Student: The target is a PadR family transcriptional regulator from Bacillota.

Target sequence: MENDFYYLTRTTRGDIIITSTTHDVIRGRKMKKEIKEGPLTETAFLILLAMYKPNHGYGVMQFVEEKTKGRVVFGPGTLYGAINNLAKKKWIEPCPVDPEERKKDYIITELGRAQVELEMNRLEEIYNIAIETVKGGAKDEKDI

Starting minibinder: MKKPVSEMSKKEREEDYRRLMEKFARDELTDEDVIRLAQHEPLFDAKYLLKEFDVEIEDYLESQ

Tutor: Every structure and binding effect we discuss is inferred by computation, not measured.

Student: The first mutant is F53Y. Binder Phe53, in helix 3, rests against target Tyr80 and Arg102, and its backbone hydrogen-bonds to that arginine. What does a hydroxyl do?

Tutor: The mutant ties with the starting design in silico, so that design remains the baseline. Tyr53 makes the same contacts, probably because they rely on the ring and backbone that both residues share.

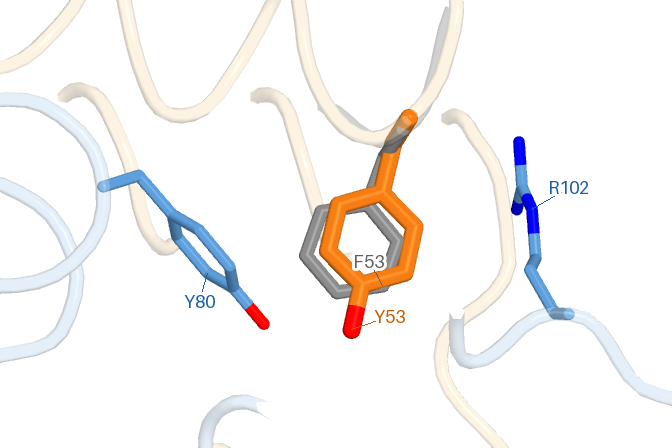
F53Y beside target Tyr80 and Arg102, with the old side chain gray, the new one orange and target residues blue. Only one of the repeated predictions is pictured each time, with dashes for its possible hydrogen bonds; the text counts only contacts that most of the models share.

Student: Binder Leu29, in a loop, hydrogen-bonds to target Arg102 through its backbone. What about L29Q?

Tutor: It underperforms the baseline in silico and is dropped. No reliable binding pose emerges. Glutamine could make the same backbone bond, so the leucine side chain may help hold the loop in shape.

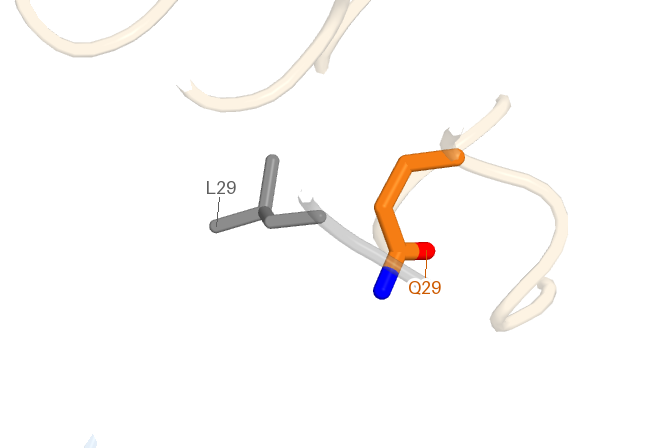
L29Q overlaid on the baseline pose.

Student: E41F changes a binder loop glutamate that touches target Gly77 and hydrogen-bonds to its backbone. How does it fare?

Tutor: About level in silico, so the baseline stands. Phe41 lies against target Pro76 and Gly77, but binder Leu37 and Leu49 lose touch with Pro76, and binder Asp45 loses its bond to target Thr78. The gains and losses may cancel.

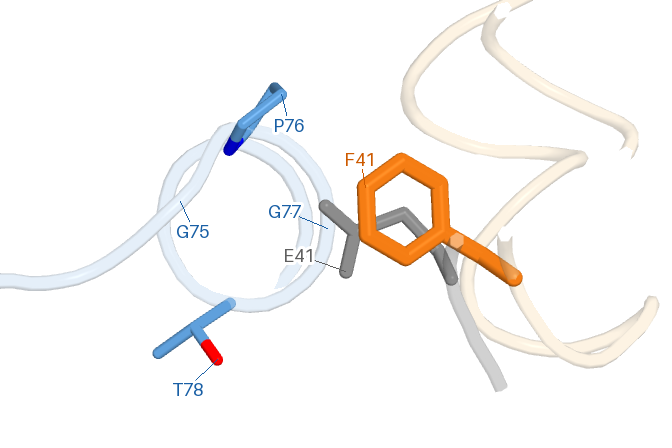
E41F with target Gly75, Pro76, Gly77 and Thr78.

Student: Next is Y17L+D27W+L49M. Binder Tyr17 and Leu49 both contact target Pro76, and Leu49 also meets target Tyr80. Binder Asp27 touches target Lys103 and hydrogen-bonds to its backbone.

Tutor: This combination underperforms in silico and is set aside. Its placement on the target is uncertain. Tryptophan cannot accept a hydrogen bond as aspartate does, and the fit around Pro76 may suffer too, but no single substitution can be blamed.

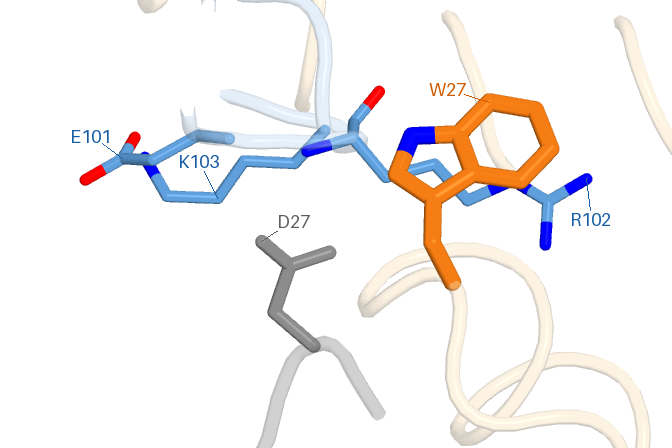
D27W overlaid on the baseline pose near target Glu101, Arg102 and Lys103.

Student: And F24W+A25G+E62A? In binder helix 1, Phe24 sits against target Gly57, Tyr58, Pro76 and Tyr80, while binder Ala25 touches Tyr58. Binder Glu62, in helix 4, has no lasting target contact.

Tutor: The mutant outperforms in silico and becomes the baseline. Trp24 keeps the old contacts, reaches target Met61 and Leu79, and hydrogen-bonds to Tyr80. Gly25 only grazes Tyr58, and Ala62 stays off the interface. The larger indole plausibly fills this hydrophobic patch better while offering a polar NH, though the three substitutions are not tested separately.

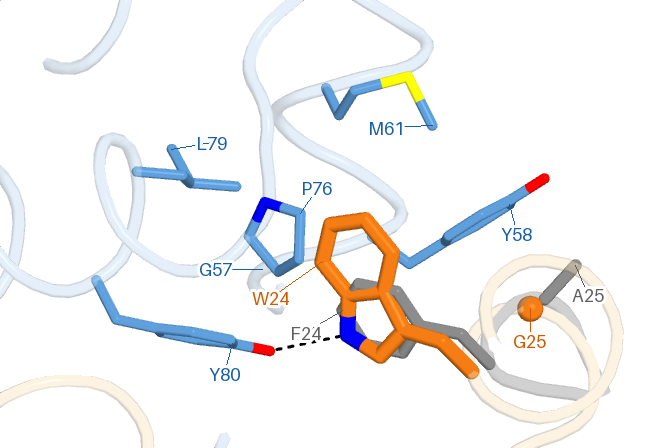
F24W+A25G with target Gly57, Tyr58, Met61, Pro76, Leu79 and Tyr80.

Student: Binder Asp31, in helix 2, forms a salt bridge with target Arg102, and binder Asp54, in a loop, forms one with target Lys104. What happens with D31L+D54Y?

Tutor: In silico it underperforms, so both aspartates stay. The predicted pose is unreliable. Neither replacement carries a charge, which likely suits this positively charged target loop poorly.

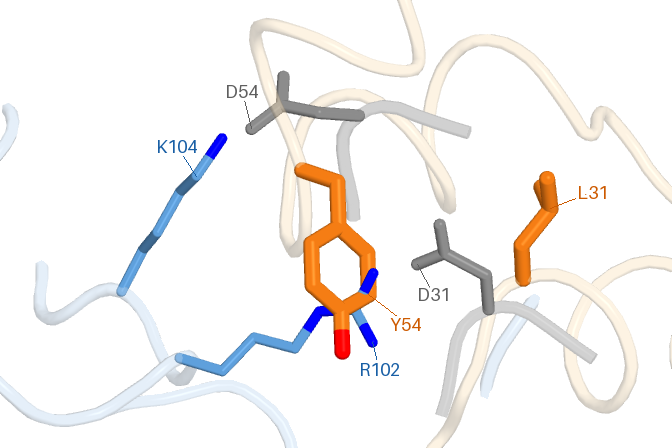
D31L+D54Y overlaid on the baseline pose beside target Arg102 and Lys104.

Student: Then T30Y+D31W+E41L. Binder Thr30, in a loop, brushes target Arg102, binder Asp31 pairs with that arginine, and binder Glu41 touches target Gly77.

Tutor: It underperforms by a wide margin in silico and is discarded. There is no dependable pose to inspect. Losing the salt bridge while crowding two aromatic rings near Arg102 could be responsible, and Leu41 may contribute.

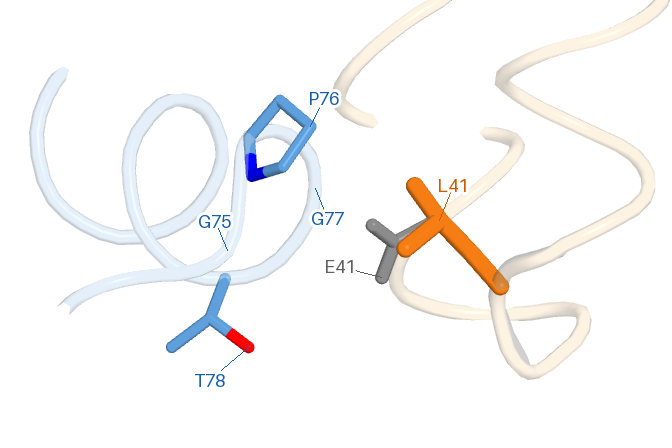
E41L overlaid on the baseline pose with target Gly75, Pro76, Gly77 and Thr78.

Student: Binder Tyr48, in helix 3, lies across target Tyr80, Gly81 and Asn84. How does Y48E do?

Tutor: It greatly underperforms in silico, and Tyr48 is kept. The complex cannot be modelled with confidence. Glycine leaves a flat spot on the target helix that a broad ring can cover, whereas a charged glutamate probably covers it poorly and is costly to bury.

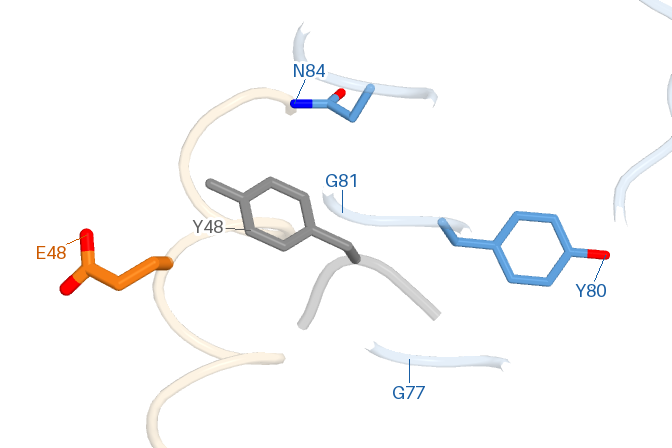
Y48E overlaid on the baseline pose with target Gly77, Tyr80, Gly81 and Asn84.

Student: What about E52P, in the same helix? Binder Glu52 contacts target Tyr80, Lys104 and Tyr106, hydrogen-bonding to Tyr106 and, through its own backbone, to Lys104.

Tutor: The mutant underperforms severely in silico and is not kept. Its binding mode is unresolved. Proline lacks both the carboxylate and the backbone NH, so it may remove the Tyr106 bond and distort the helix at once.

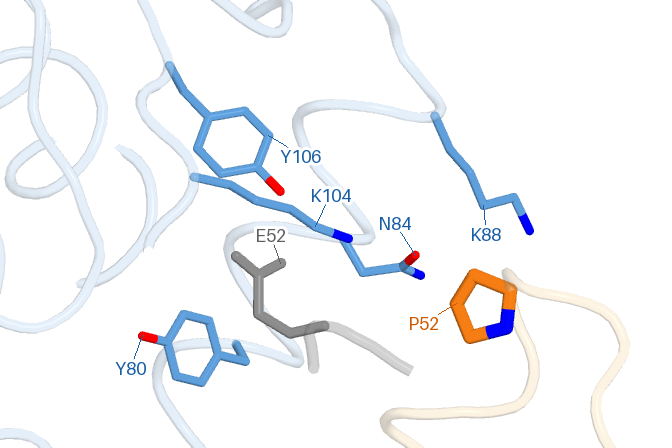
E52P overlaid on the baseline pose with target Tyr80, Asn84, Lys88, Lys104 and Tyr106.

Student: Now R36Q+F53Y. Binder Arg36, in helix 2, makes no consistent target contact, and binder Phe53 still meets target Tyr80 and Arg102.

Tutor: This pair outperforms in silico and is carried forward. Gln36 stays clear of the target, while Tyr53 keeps the old contacts and adds a hydrogen bond to Tyr80. F53Y alone is neutral in the starting design, so the gain could reflect the changed surroundings, the removal of a positive charge by R36Q, or both.

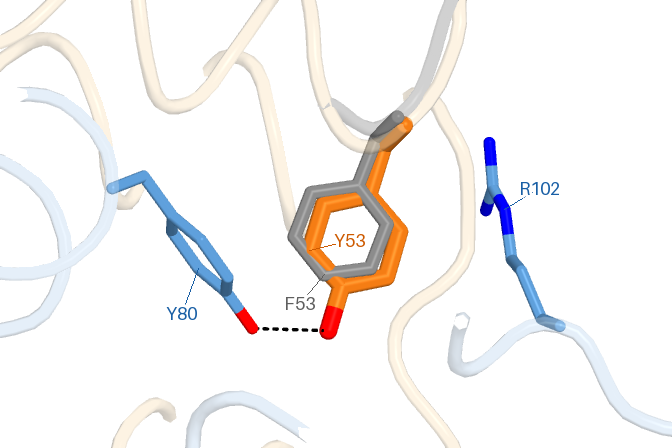
F53Y with target Tyr80 and Arg102.

Student: Binder Lys2, in the N-terminal loop, has no regular partner on the target. Does K2S matter?

Tutor: It roughly matches the baseline in silico and is not adopted. Ser2 has no partner either. Binder Asp27 now comes near the like-charged target Glu101, with no evident net cost.

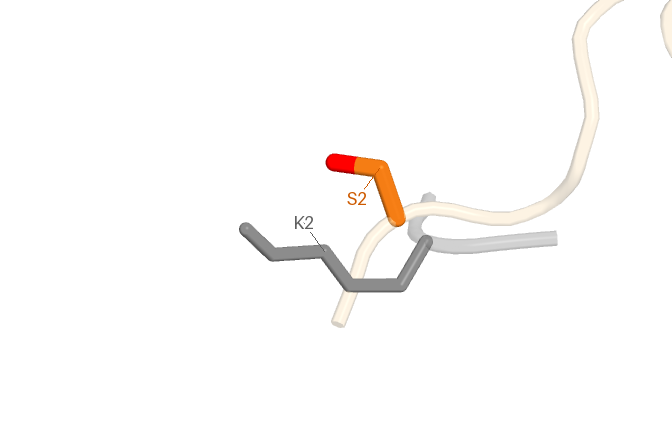
Close-up of K2S on the binder.

Student: E56P changes a binder loop glutamate that also lacks a stable target contact. What is the result?

Tutor: In silico the mutant outperforms, making it the new baseline. Pro56 does not engage the target. Elsewhere, binder Leu49 gains contact with target Pro76, and binder Tyr53 loses its hydrogen bond to target Tyr80, so that bond seems dispensable. These shifts do not clearly explain the gain, though proline may stiffen the loop in a useful shape.

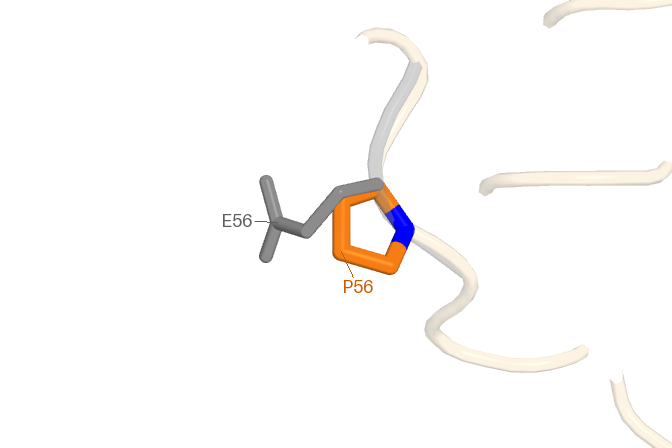
Close-up of E56P on the binder.

Student: Consider D27Y+D45L. Binder Asp27 sits near target Glu101, touches target Lys103 and hydrogen-bonds to the target backbone at Arg102 and Lys103. Binder Asp45, in helix 3, touches target Gly77 and Thr78 and hydrogen-bonds to the latter.

Tutor: It underperforms heavily in silico, leaving the baseline unchanged. No trustworthy pose is found. Any relief of repulsion from Glu101 seems outweighed, perhaps by lost hydrogen bonds, but either substitution could be the cause.

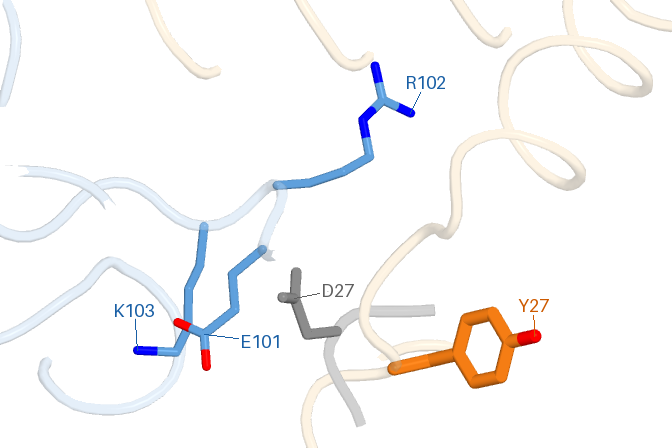
D27Y overlaid on the baseline pose near target Glu101, Arg102 and Lys103.

Student: And D27P alone, replacing that same aspartate at the target's Arg102 and Lys103 backbone?

Tutor: That also underperforms by a large margin in silico, so Asp27 remains. The binder has no clear placement. Proline cannot reproduce the side-chain hydrogen bonds and may bend the loop. Every mutant replacing Asp27 underperforms, which suggests that a small hydrogen-bond acceptor suits this spot.

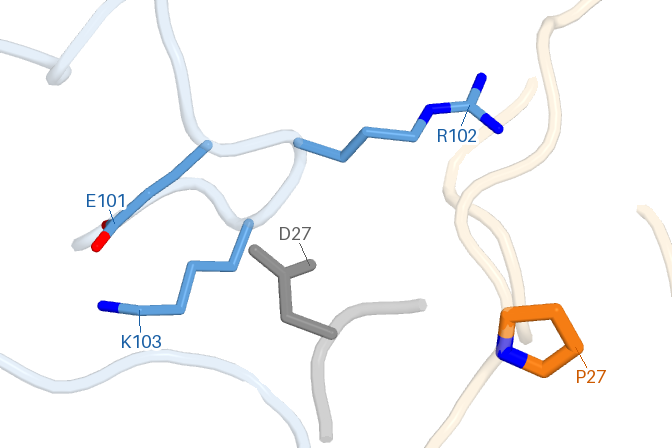
D27P overlaid on the baseline pose near target Glu101, Arg102 and Lys103.

Student: Next comes W24L+Y48N. Binder Trp24 touches target Gly57, Tyr58, Met61, Pro76, Leu79 and Tyr80, and binder Tyr48 covers target Tyr80, Gly81 and Asn84.

Tutor: The mutant strongly underperforms in silico, and both rings are retained. Leu24 reaches only Tyr58. Asn48 touches target Gly77, Tyr80 and Gly81 and hydrogen-bonds to the Gly77 backbone, while binder Glu41 loses its bond there and binder Lys51 loses its bond to Asn84. The smaller side chains probably leave too much surface uncovered, though their shares cannot be separated.

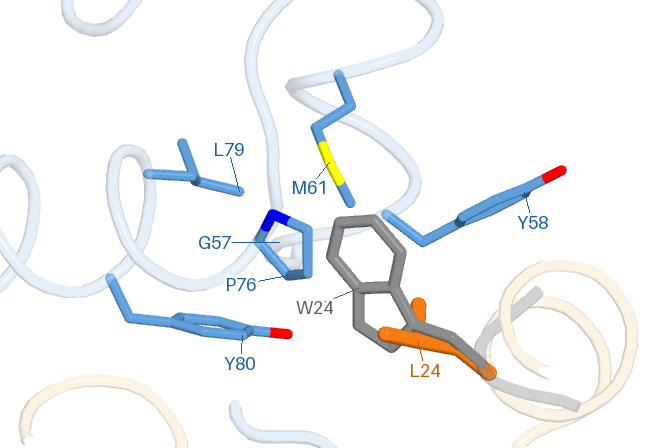
W24L with target Gly57, Tyr58, Met61, Pro76, Leu79 and Tyr80.

Student: Binder Phe44, in helix 3, has no persistent contact with the target. How does F44E compare?

Tutor: It outperforms the baseline in silico and is kept. Glu44 also stays off the target, while the hydrogen bond to target Thr78 passes from binder Asp45 to binder Glu41. That swap is no clear explanation. Extra negative charge might complement the basic site from a distance.

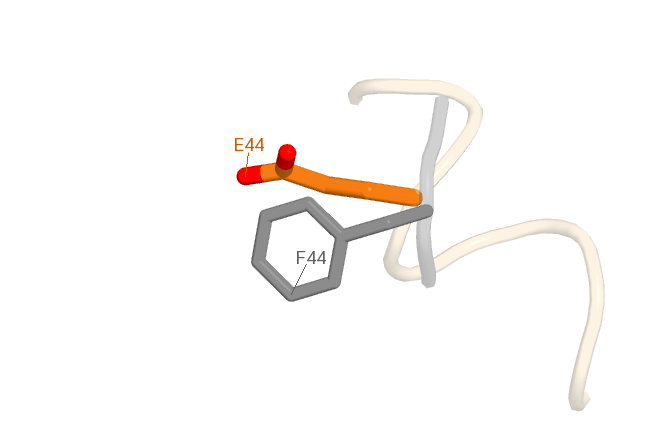
Close-up of F44E on the binder.

Student: Which design is best overall?

Tutor: The one carrying F24W+A25G+R36Q+F44E+F53Y+E56P+E62A. It far outperforms the starting design in silico, and its interface is predicted with confidence.

Final sequence: MKKPVSEMSKKEREEDYRRLMEKWGRDELTDEDVIQLAQHEPLEDAKYLLKEYDVPIEDYLASQ

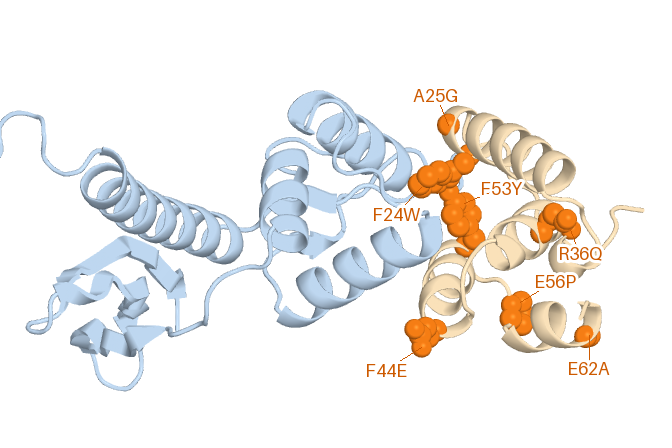
The final complex, with the target pale blue, the binder pale orange and side chains that differ from the start as orange spheres.

Student: So what does this target want from a binder?

Tutor: The predictions favor aromatic rings around target Tyr80: tryptophan at binder position 24, reaching target Met61 and Leu79, tyrosine at 48 over target Gly81, and tyrosine or phenylalanine at 53. Binder Tyr17, Met21, Leu37 and Leu49 add a hydrophobic rim around target Pro76.

They also favor acidic partners for the target stretch from Arg102 to Tyr106. Binder Asp27 bonds to its backbone, Asp31 and Asp54 form salt bridges, and Glu52 bonds to Tyr106. Substitutions outside the interface, such as Glu44 and a loop proline at 56, can improve predicted binding too.

The predictions argue against shrinking the rings at binder positions 24 and 48, trading those aspartates for hydrophobic or aromatic residues, putting glutamine in place of Leu29, or placing proline at 27 or 52.